User: The target is a DUF1257 domain-containing protein from Cyanophyceae: MSHFQTLRSKLTDIELLKTCLRELGITVQTNTEVRGAGCQRIQADVVAVLEGGYDIGWSRNPNGSLDLVADLWGVASKHNIAELMSSINQKYMLNKTLTAIQQPGLQHARVQVMMQS

The starting binder is a nanobody, numbered sequentially along its chain: QVQLQESGGGLVQPGGSLTLSCAASGYIDDIYSMGWFRQAPGKENEGVAAIDFSSGSTTYADSVKGRFTISRDNAKDTVYLRMNSLKPEDTAIYYCASIVERGPYVLPLFYWGQGTQVTVSS

The predicted pose of the binder on its target:
Amino acid sequence: MSHFQTLRSKLTDIELLKTCLRELGITVQTNTEVRGAGCQRIQADVVAVLEGGYDIGWSRNPNGSLDLVADLWGVASKHNIAELMSSINQKYMLNKTLTAIQQPGLQHARVQVMMQS
Amino acid sequence: QVQLQESGGGLVQPGGSLTLSCAASGYIDDIYSMGWFRQAPGKENEGVAAIDFSSGSTTYADSVKGRFTISRDNAKDTVYLRMNSLKPEDTAIYYCASIVERGPYVLPLFYWGQGTQVTVSS
Repeated sequence: MSHFQTLRSKLTDIELLKTCLRELGITVQTNTEVRGAGCQRIQADVVAVLEGGYDIGWSRNPNGSLDLVADLWGVASKHNIAELMSSINQKYMLNKTLTAIQQPGLQHARVQVMMQS
Repeated sequence: QVQLQESGGGLVQPGGSLTLSCAASGYIDDIYSMGWFRQAPGKENEGVAAIDFSSGSTTYADSVKGRFTISRDNAKDTVYLRMNSLKPEDTAIYYCASIVERGPYVLPLFYWGQGTQVTVSS
């Protein structure tokens, strides 16, 4: 089953996305093609390169938001996409919230104080 | 939480028909797409059919084209898989899946149902 999708996201910080992908151990390429079923390829600004011949990509819209571009059903056939998408979501949200905390070992304590303040 | 509830599985003879349904519920801002996967014993997951909620566009695995039809209830977060001319090789656990927007998350989230067994036995 082959079907490229372009889905809107609320993601706006492409550099943070790249950082989050790398922290999750995912190979990142930029300005290249997203692999889909067979020979299907679509250009994207950032590509999470996955094993199994399917990738996930993101492209910036003129309004500053990022569209997700992928053959998501193909990715789901090779990977636990639910866990993958959840992990990226969590990493991005955490890093966006915690950008002011740079000292390892104190992140939870400092985050609680900053969020309560 | 997002929950997907499948129903309609069962035992059927070759050449028979079944209709599966899947209802999505919980904290969902929007549904981008819903679809069906299946897993037979000793085989990898196979995408069966999917429907895009915004365009209505459908896609099917080659092995089911012309026999299976995916549709949705426009008033509900529910999809159906009508399966005709069933063959023994269609025997599998059928999983509903959805791709949703759910605040406060910034990326789409992917959810699976628990699965429903379809057995086609001569």

Where do they meet?

Advisor: The site spans the target's N-terminal stretch, Met1 to Leu11, and a helical surface from Leu72 to Lys96. The binder reaches it mainly through CDR3, with help from CDR1, CDR2 and the framework. All structures and effects here come from computational prediction, and no binding has been measured.

User: What does V106M do in the first round?

Advisor: It is predicted to be neutral, so the parent sequence, the best design so far, stays. Like valine, methionine at this CDR3 position rests against target Lys10, Leu11 and Tyr92, and its backbone hydrogen-bonds to Lys10 and Asn89. Those bonds need no particular side chain, which may explain the tolerance.

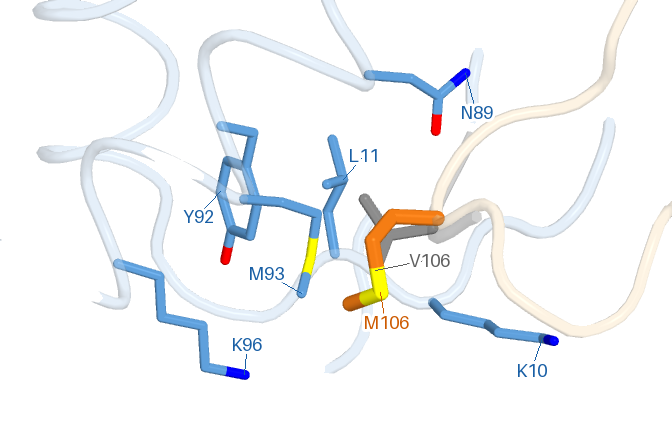
V106M near target Lys10, Leu11 and Tyr92, with the old side chain gray, the new one orange and target residues blue. These views use one predicted model apiece and draw its polar contacts as dashes; the description keeps to bonds found in a majority of the models.

User: And M34A+P108L?

Advisor: The pair is predicted to diminish binding sharply, leaving no reliable bound structure, and is dropped. In the parent, Met34 of CDR1 only grazes target Trp73, while Pro108 of CDR3 lies against target Leu7. Losing proline's rigidity or methionine's support within the fold could be responsible.

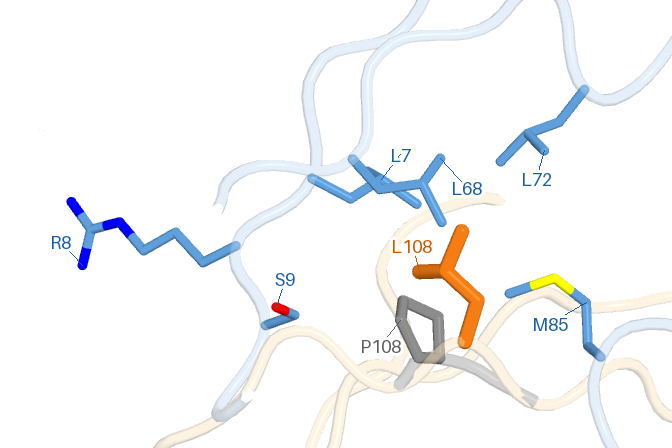
P108L overlaid on the parent's pose, near target Leu7, Arg8 and Ser9.

User: What about P104E+L107I, both in CDR3?

Advisor: This is predicted to boost binding and becomes the parent sequence. Glu104, like the proline, hardly reaches target Met93. Ile107 keeps leucine's hydrophobic seat among target Leu11, Met85, Ile88 and Asn89. Nearby, binder Gly103 gains a backbone hydrogen bond to target Lys10, and binder Leu109 meets target Ser86. The loop may settle better, though neither change can be credited alone.

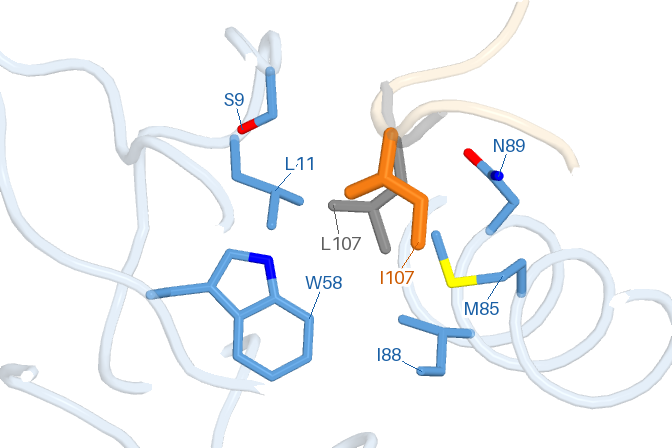
L107I among target Leu11, Met85, Ile88 and Asn89.

User: How does D52H in CDR2 fare?

Advisor: It is predicted to be strongly deleterious and is discarded. Asp52 has no consistent target contact, yet with histidine the complex cannot be placed with confidence. The contacts don't explain why.

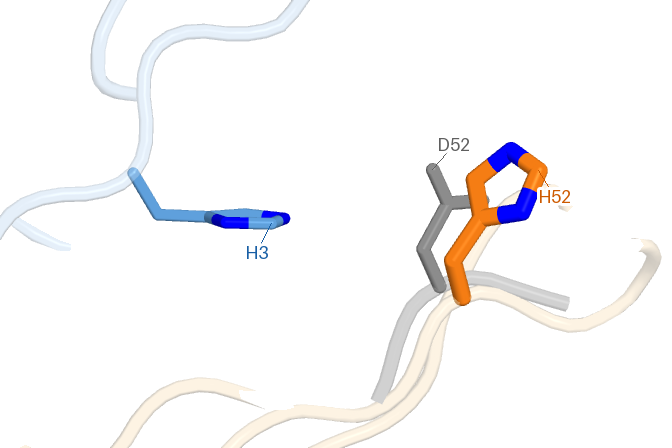
D52H overlaid on the parent's pose, near target His3.

User: What does V106M do on the current parent?

Advisor: Predicted binding is about the same, so valine stays. Methionine reproduces its contacts, now including target Met93. Elsewhere, binder Ile107 loses its backbone bond to target Asn89, and binder Leu109 and Phe110 lose touch with target Ser86 and Trp73, at no evident cost.

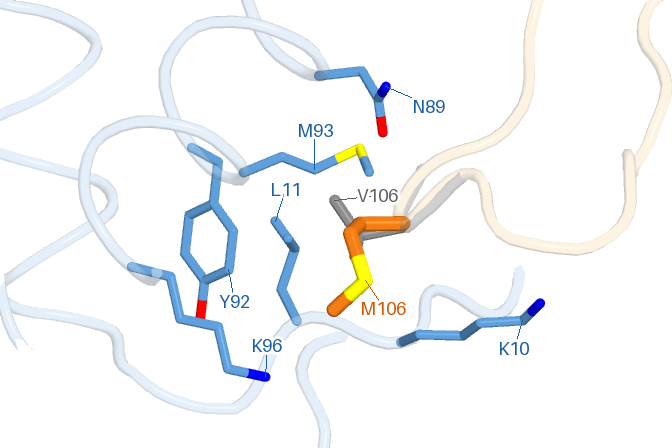
V106M beside target Lys10, Tyr92 and Met93.

User: And L109I in CDR3?

Advisor: That change is predicted to diminish binding, so leucine stays. The side chain shifts from target Ser86 to Met85, and binder Ile107 loses its backbone bond to target Asn89. That bond also disappears in the neutral previous round, so isoleucine's shape, branched close to the backbone, may matter more.

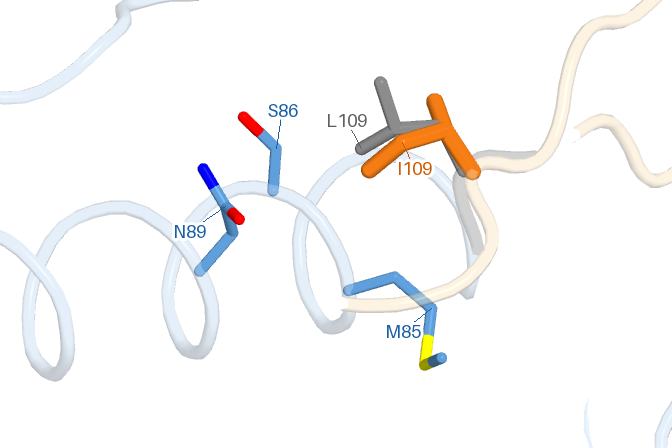
L109I near target Met85, Ser86 and Asn89.

User: What happens with Y105E+V106M?

Advisor: The combination is predicted to be beneficial, and both changes are carried forward. In CDR3, Glu105 keeps tyrosine's contact with target Asn89 and adds a backbone hydrogen bond to target Lys10, while Met106 matches valine's contacts. Binder Ile107 gains target Ser9 but loses its Asn89 bond, and binder Leu109 moves to target Met85. Since V106M alone is neutral on this parent, Glu105 probably drives the gain. Its charge may suit the nearby lysine, although no salt bridge appears.

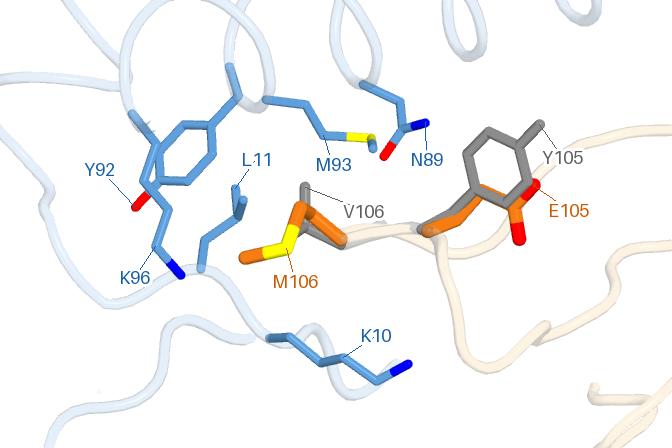
Y105E+V106M near target Lys10, Asn89 and Tyr92.

User: How about Y32T+P108G?

Advisor: A large drop in binding is predicted, with no dependable pose, so the parent stands. Its Tyr32, in CDR1, and Pro108 both lean on target Leu7, and the tyrosine hydrogen-bonds to the backbone of target Arg8. Smaller residues could leave Leu7 uncovered, and glycine may loosen CDR3.

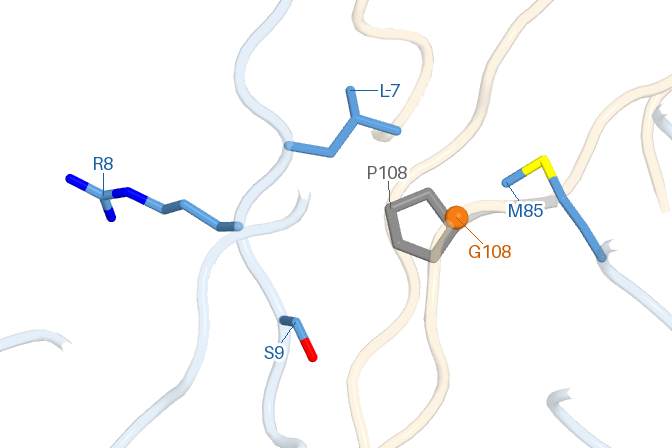
P108G near target Leu7, Arg8 and Ser9.

User: And M106L?

Advisor: It is predicted to be neutral, and methionine remains. Leucine makes the same backbone bonds and touches the same target residues, Lys10, Leu11, Tyr92 and Met93. This surface seems to accept several hydrophobic shapes.

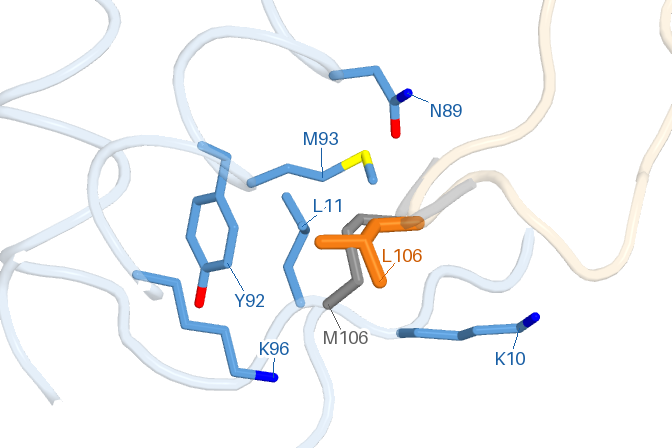
M106L beside target Lys10, Leu11, Tyr92 and Met93.

User: What do L109Q+F110Y do?

Advisor: Together they are predicted to be deleterious, and neither is kept. Gln109 still touches target Met85 and adds hydrogen bonds to the backbone of Met85 and Ser86. Tyr110 retains phenylalanine's contacts with target Trp73, Ala76 and Ile81, adding Ala82. Binder Ile107 regains its bond to target Asn89, but binder Glu105 loses its bond to target Lys10. The new bonds may not repay the cost of burying polar groups on a largely hydrophobic patch.

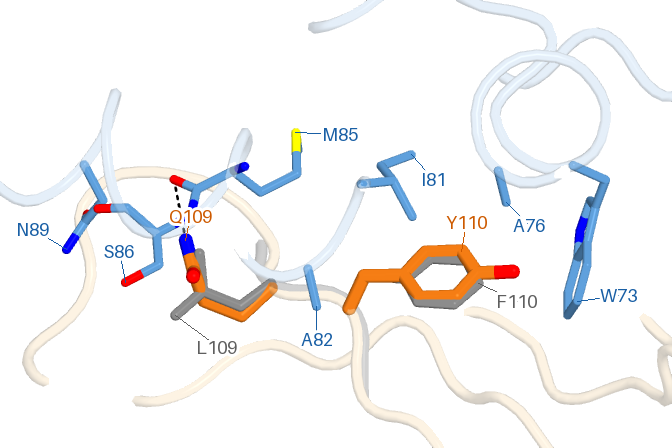
L109Q+F110Y against target Trp73, Ile81, Met85 and Ser86.

User: What about Y32W+E104Y?

Advisor: Little difference in binding is predicted, so the parent is unchanged. Trp32 covers target Leu7 and Arg8, giving up tyrosine's hydrogen bond. Tyr104, like glutamate, only brushes target Lys10 and Met93, which suggests a peripheral position.

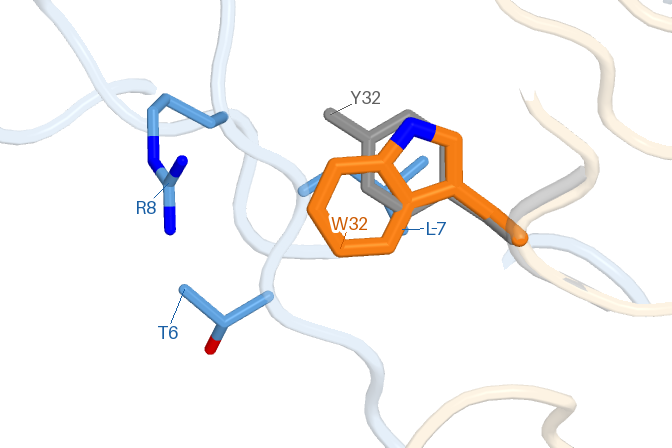
Y32W beside target Thr6, Leu7 and Arg8.

User: And Y32E+M106K?

Advisor: These are predicted to diminish binding severely and are rejected. No trustworthy complex emerges. Charges replace the ring that covers target Leu7 and the methionine that lies against target Leu11 and Tyr92, and Lys106 might also repel target Lys10. Either change could be at fault.

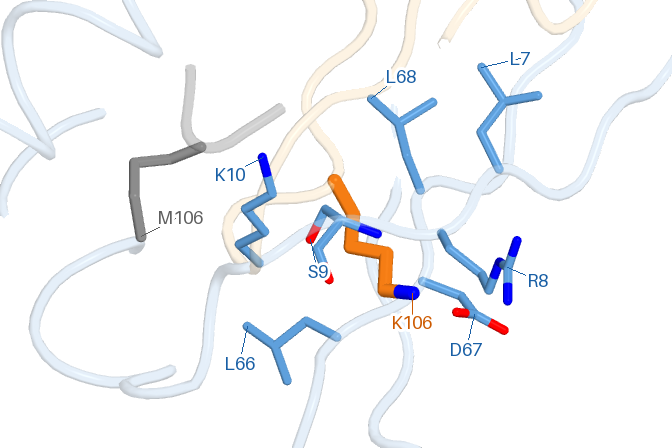
M106K overlaid on the parent's pose, with target Leu7, Arg8, Ser9 and Lys10.

User: How does R102A+F110M, in CDR3, turn out?

Advisor: The predicted effect is strongly deleterious, so the parent stays. Ala102 lacks arginine's backbone bond to target Lys10, and binder Glu105 lets go of target Lys10 and Asn89. Met110 touches target Ala76, Ile81 and Ala82 but misses Trp73. Binder Ser33 and Asp52 gain bonds to target Trp73 and His3, which apparently cannot offset the losses along CDR3.

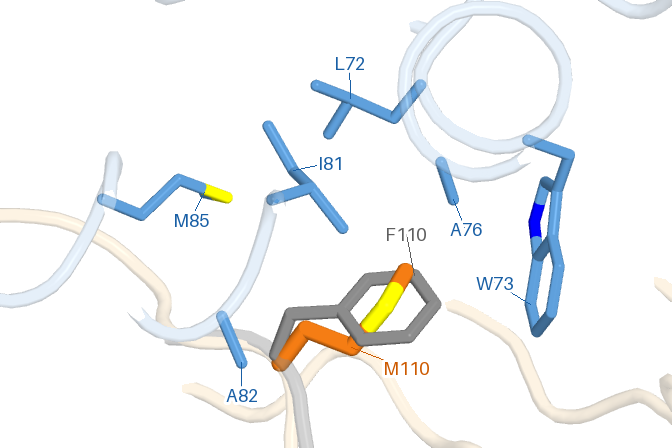
F110M near target Trp73, Ala76, Ile81 and Ala82.

User: What does Y32W do by itself?

Advisor: Alone it is predicted to be neutral, and tyrosine is retained. Tryptophan again trades the hydrogen bond for packing against target Arg8 while still covering Leu7, and binder Asp52 picks up bonds to target His3 and Gln5. A large ring may matter more here than the hydroxyl.

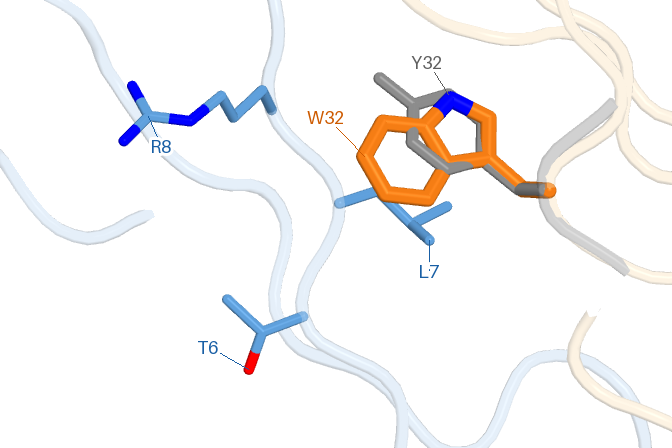
Y32W with target Thr6, Leu7 and Arg8.

User: And Y32L+E105L?

Advisor: Binding is predicted to fall steeply, and the pair is set aside. Leu32 still touches target Leu7 but cannot bond to Arg8. Leu105 keeps target Asn89 but loses the backbone bond to Lys10, even as binder Ile107 and Leu109 recover older contacts. Tryptophan does without the Arg8 bond too, so the missing ring or the missing charge is a likelier cause.

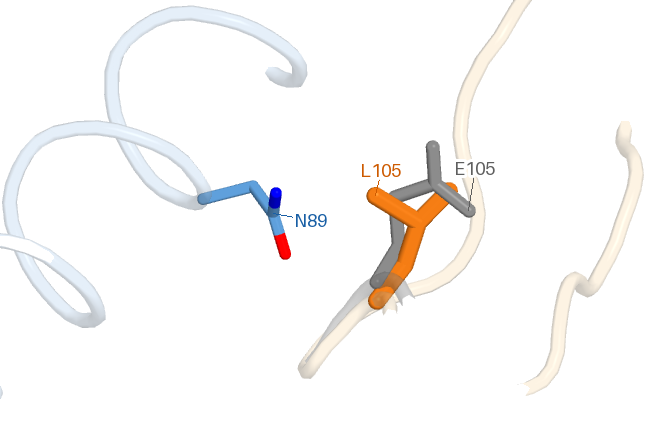
E105L beside target Asn89.

User: What about S33D in CDR1?

Advisor: It is predicted to boost binding and joins the parent sequence. Serine hydrogen-bonds to target Gln5, whereas aspartate bonds to both Gln5 and His3 and also rests against Trp73. Binder Thr59 gains a bond to target His3, while binder Tyr32 loses its bond to the target Arg8 backbone. The carboxylate's extra reach and accepting oxygens seem to suit these polar neighbors.

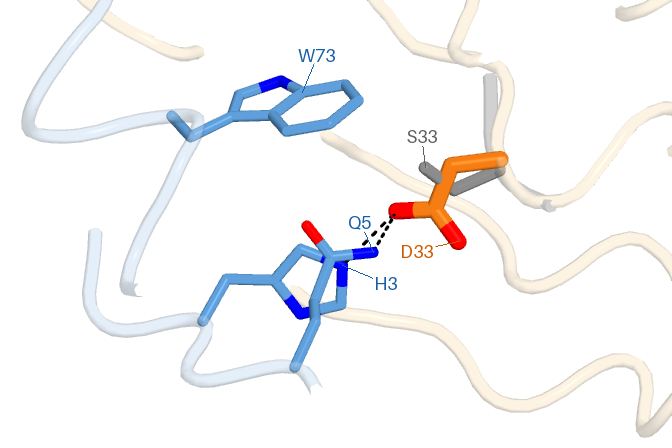
S33D with target His3, Gln5 and Trp73.

User: And I99D+L109V, both in CDR3?

Advisor: They are predicted to be deleterious and are not adopted. Ile99 nestles among target Leu7, Leu72 and Trp73, and aspartate exchanges that packing for a hydrogen bond to target Gln5. The shorter Val109 no longer holds target Met85, and binder Pro108 loses target Ser9. Both changes give up hydrophobic contact, which plausibly accounts for the decline.

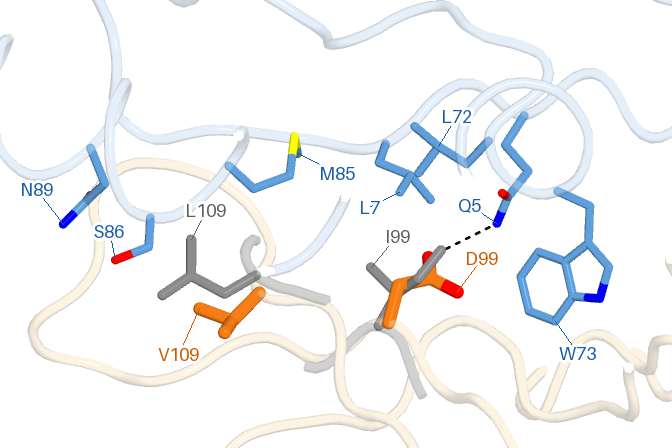
I99D+L109V near target Gln5, Leu7, Leu72, Trp73 and Met85.

User: What do D33H+F110L do?

Advisor: They are predicted to diminish binding greatly, so the parent is kept. His33 merely touches target Gln5, without aspartate's hydrogen bonds or its Trp73 contact. Leu110 meets target Ile81 and Ala82 but leaves Trp73 and Ala76, and binder Trp112 also loses target Ala76. Weaker coverage of Trp73 from both positions may contribute.

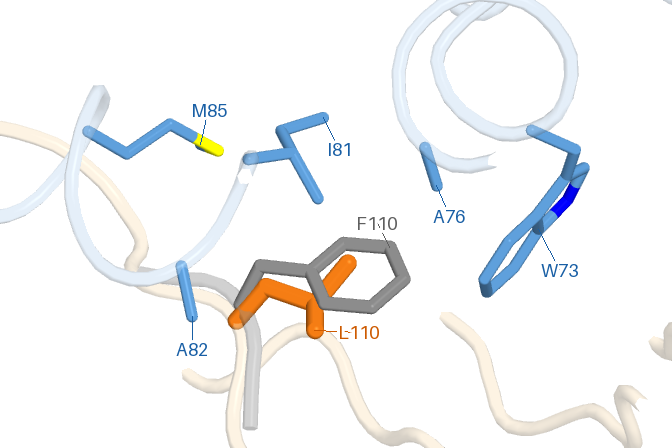
F110L near target Trp73, Ala76, Ile81 and Ala82.

User: Which design is best overall?

Advisor: The one carrying S33D+P104E+Y105E+V106M+L107I, which has a confidently modelled interface and is predicted to bind far better than the start: QVQLQESGGGLVQPGGSLTLSCAASGYIDDIYDMGWFRQAPGKENEGVAAIDFSSGSTTYADSVKGRFTISRDNAKDTVYLRMNSLKPEDTAIYYCASIVERGEEMIPLFYWGQGTQVTVSS

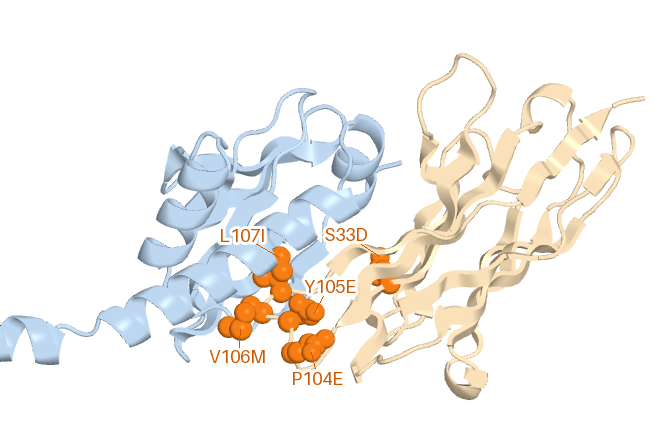
The final complex, with the target pale blue, the binder pale orange and side chains that differ from the start as orange spheres.

User: So what does this target want from a binder?

Advisor: The predictions favor a hydrophobic CDR3 face with polar anchors around it. Binder Ile99 and Phe110, with framework Phe37, enclose target Trp73. Binder Ile107 sits among target Leu11, Met85 and Ile88, and binder Pro108 covers target Leu7 alongside an aromatic residue at 32, either tyrosine or tryptophan. Position 106 accepts valine, methionine or leucine, while 109 does best with leucine.

The CDR3 backbone at 102, 103, 105 and 106 holds target Lys10. Glutamate is favored at 105, and aspartate at 33, facing target His3 and Gln5. In the final model, binder Asp30 and Glu101 also form salt bridges with target Arg8, and framework Glu44 forms one with target Lys78.

The predictions argue against histidine at 52 and isoleucine at 109. They also discourage replacing Pro108 or Phe110, removing the ring at 32, or putting charges at 99 or 106, though those warnings rest on paired changes whose separate effects are unknown.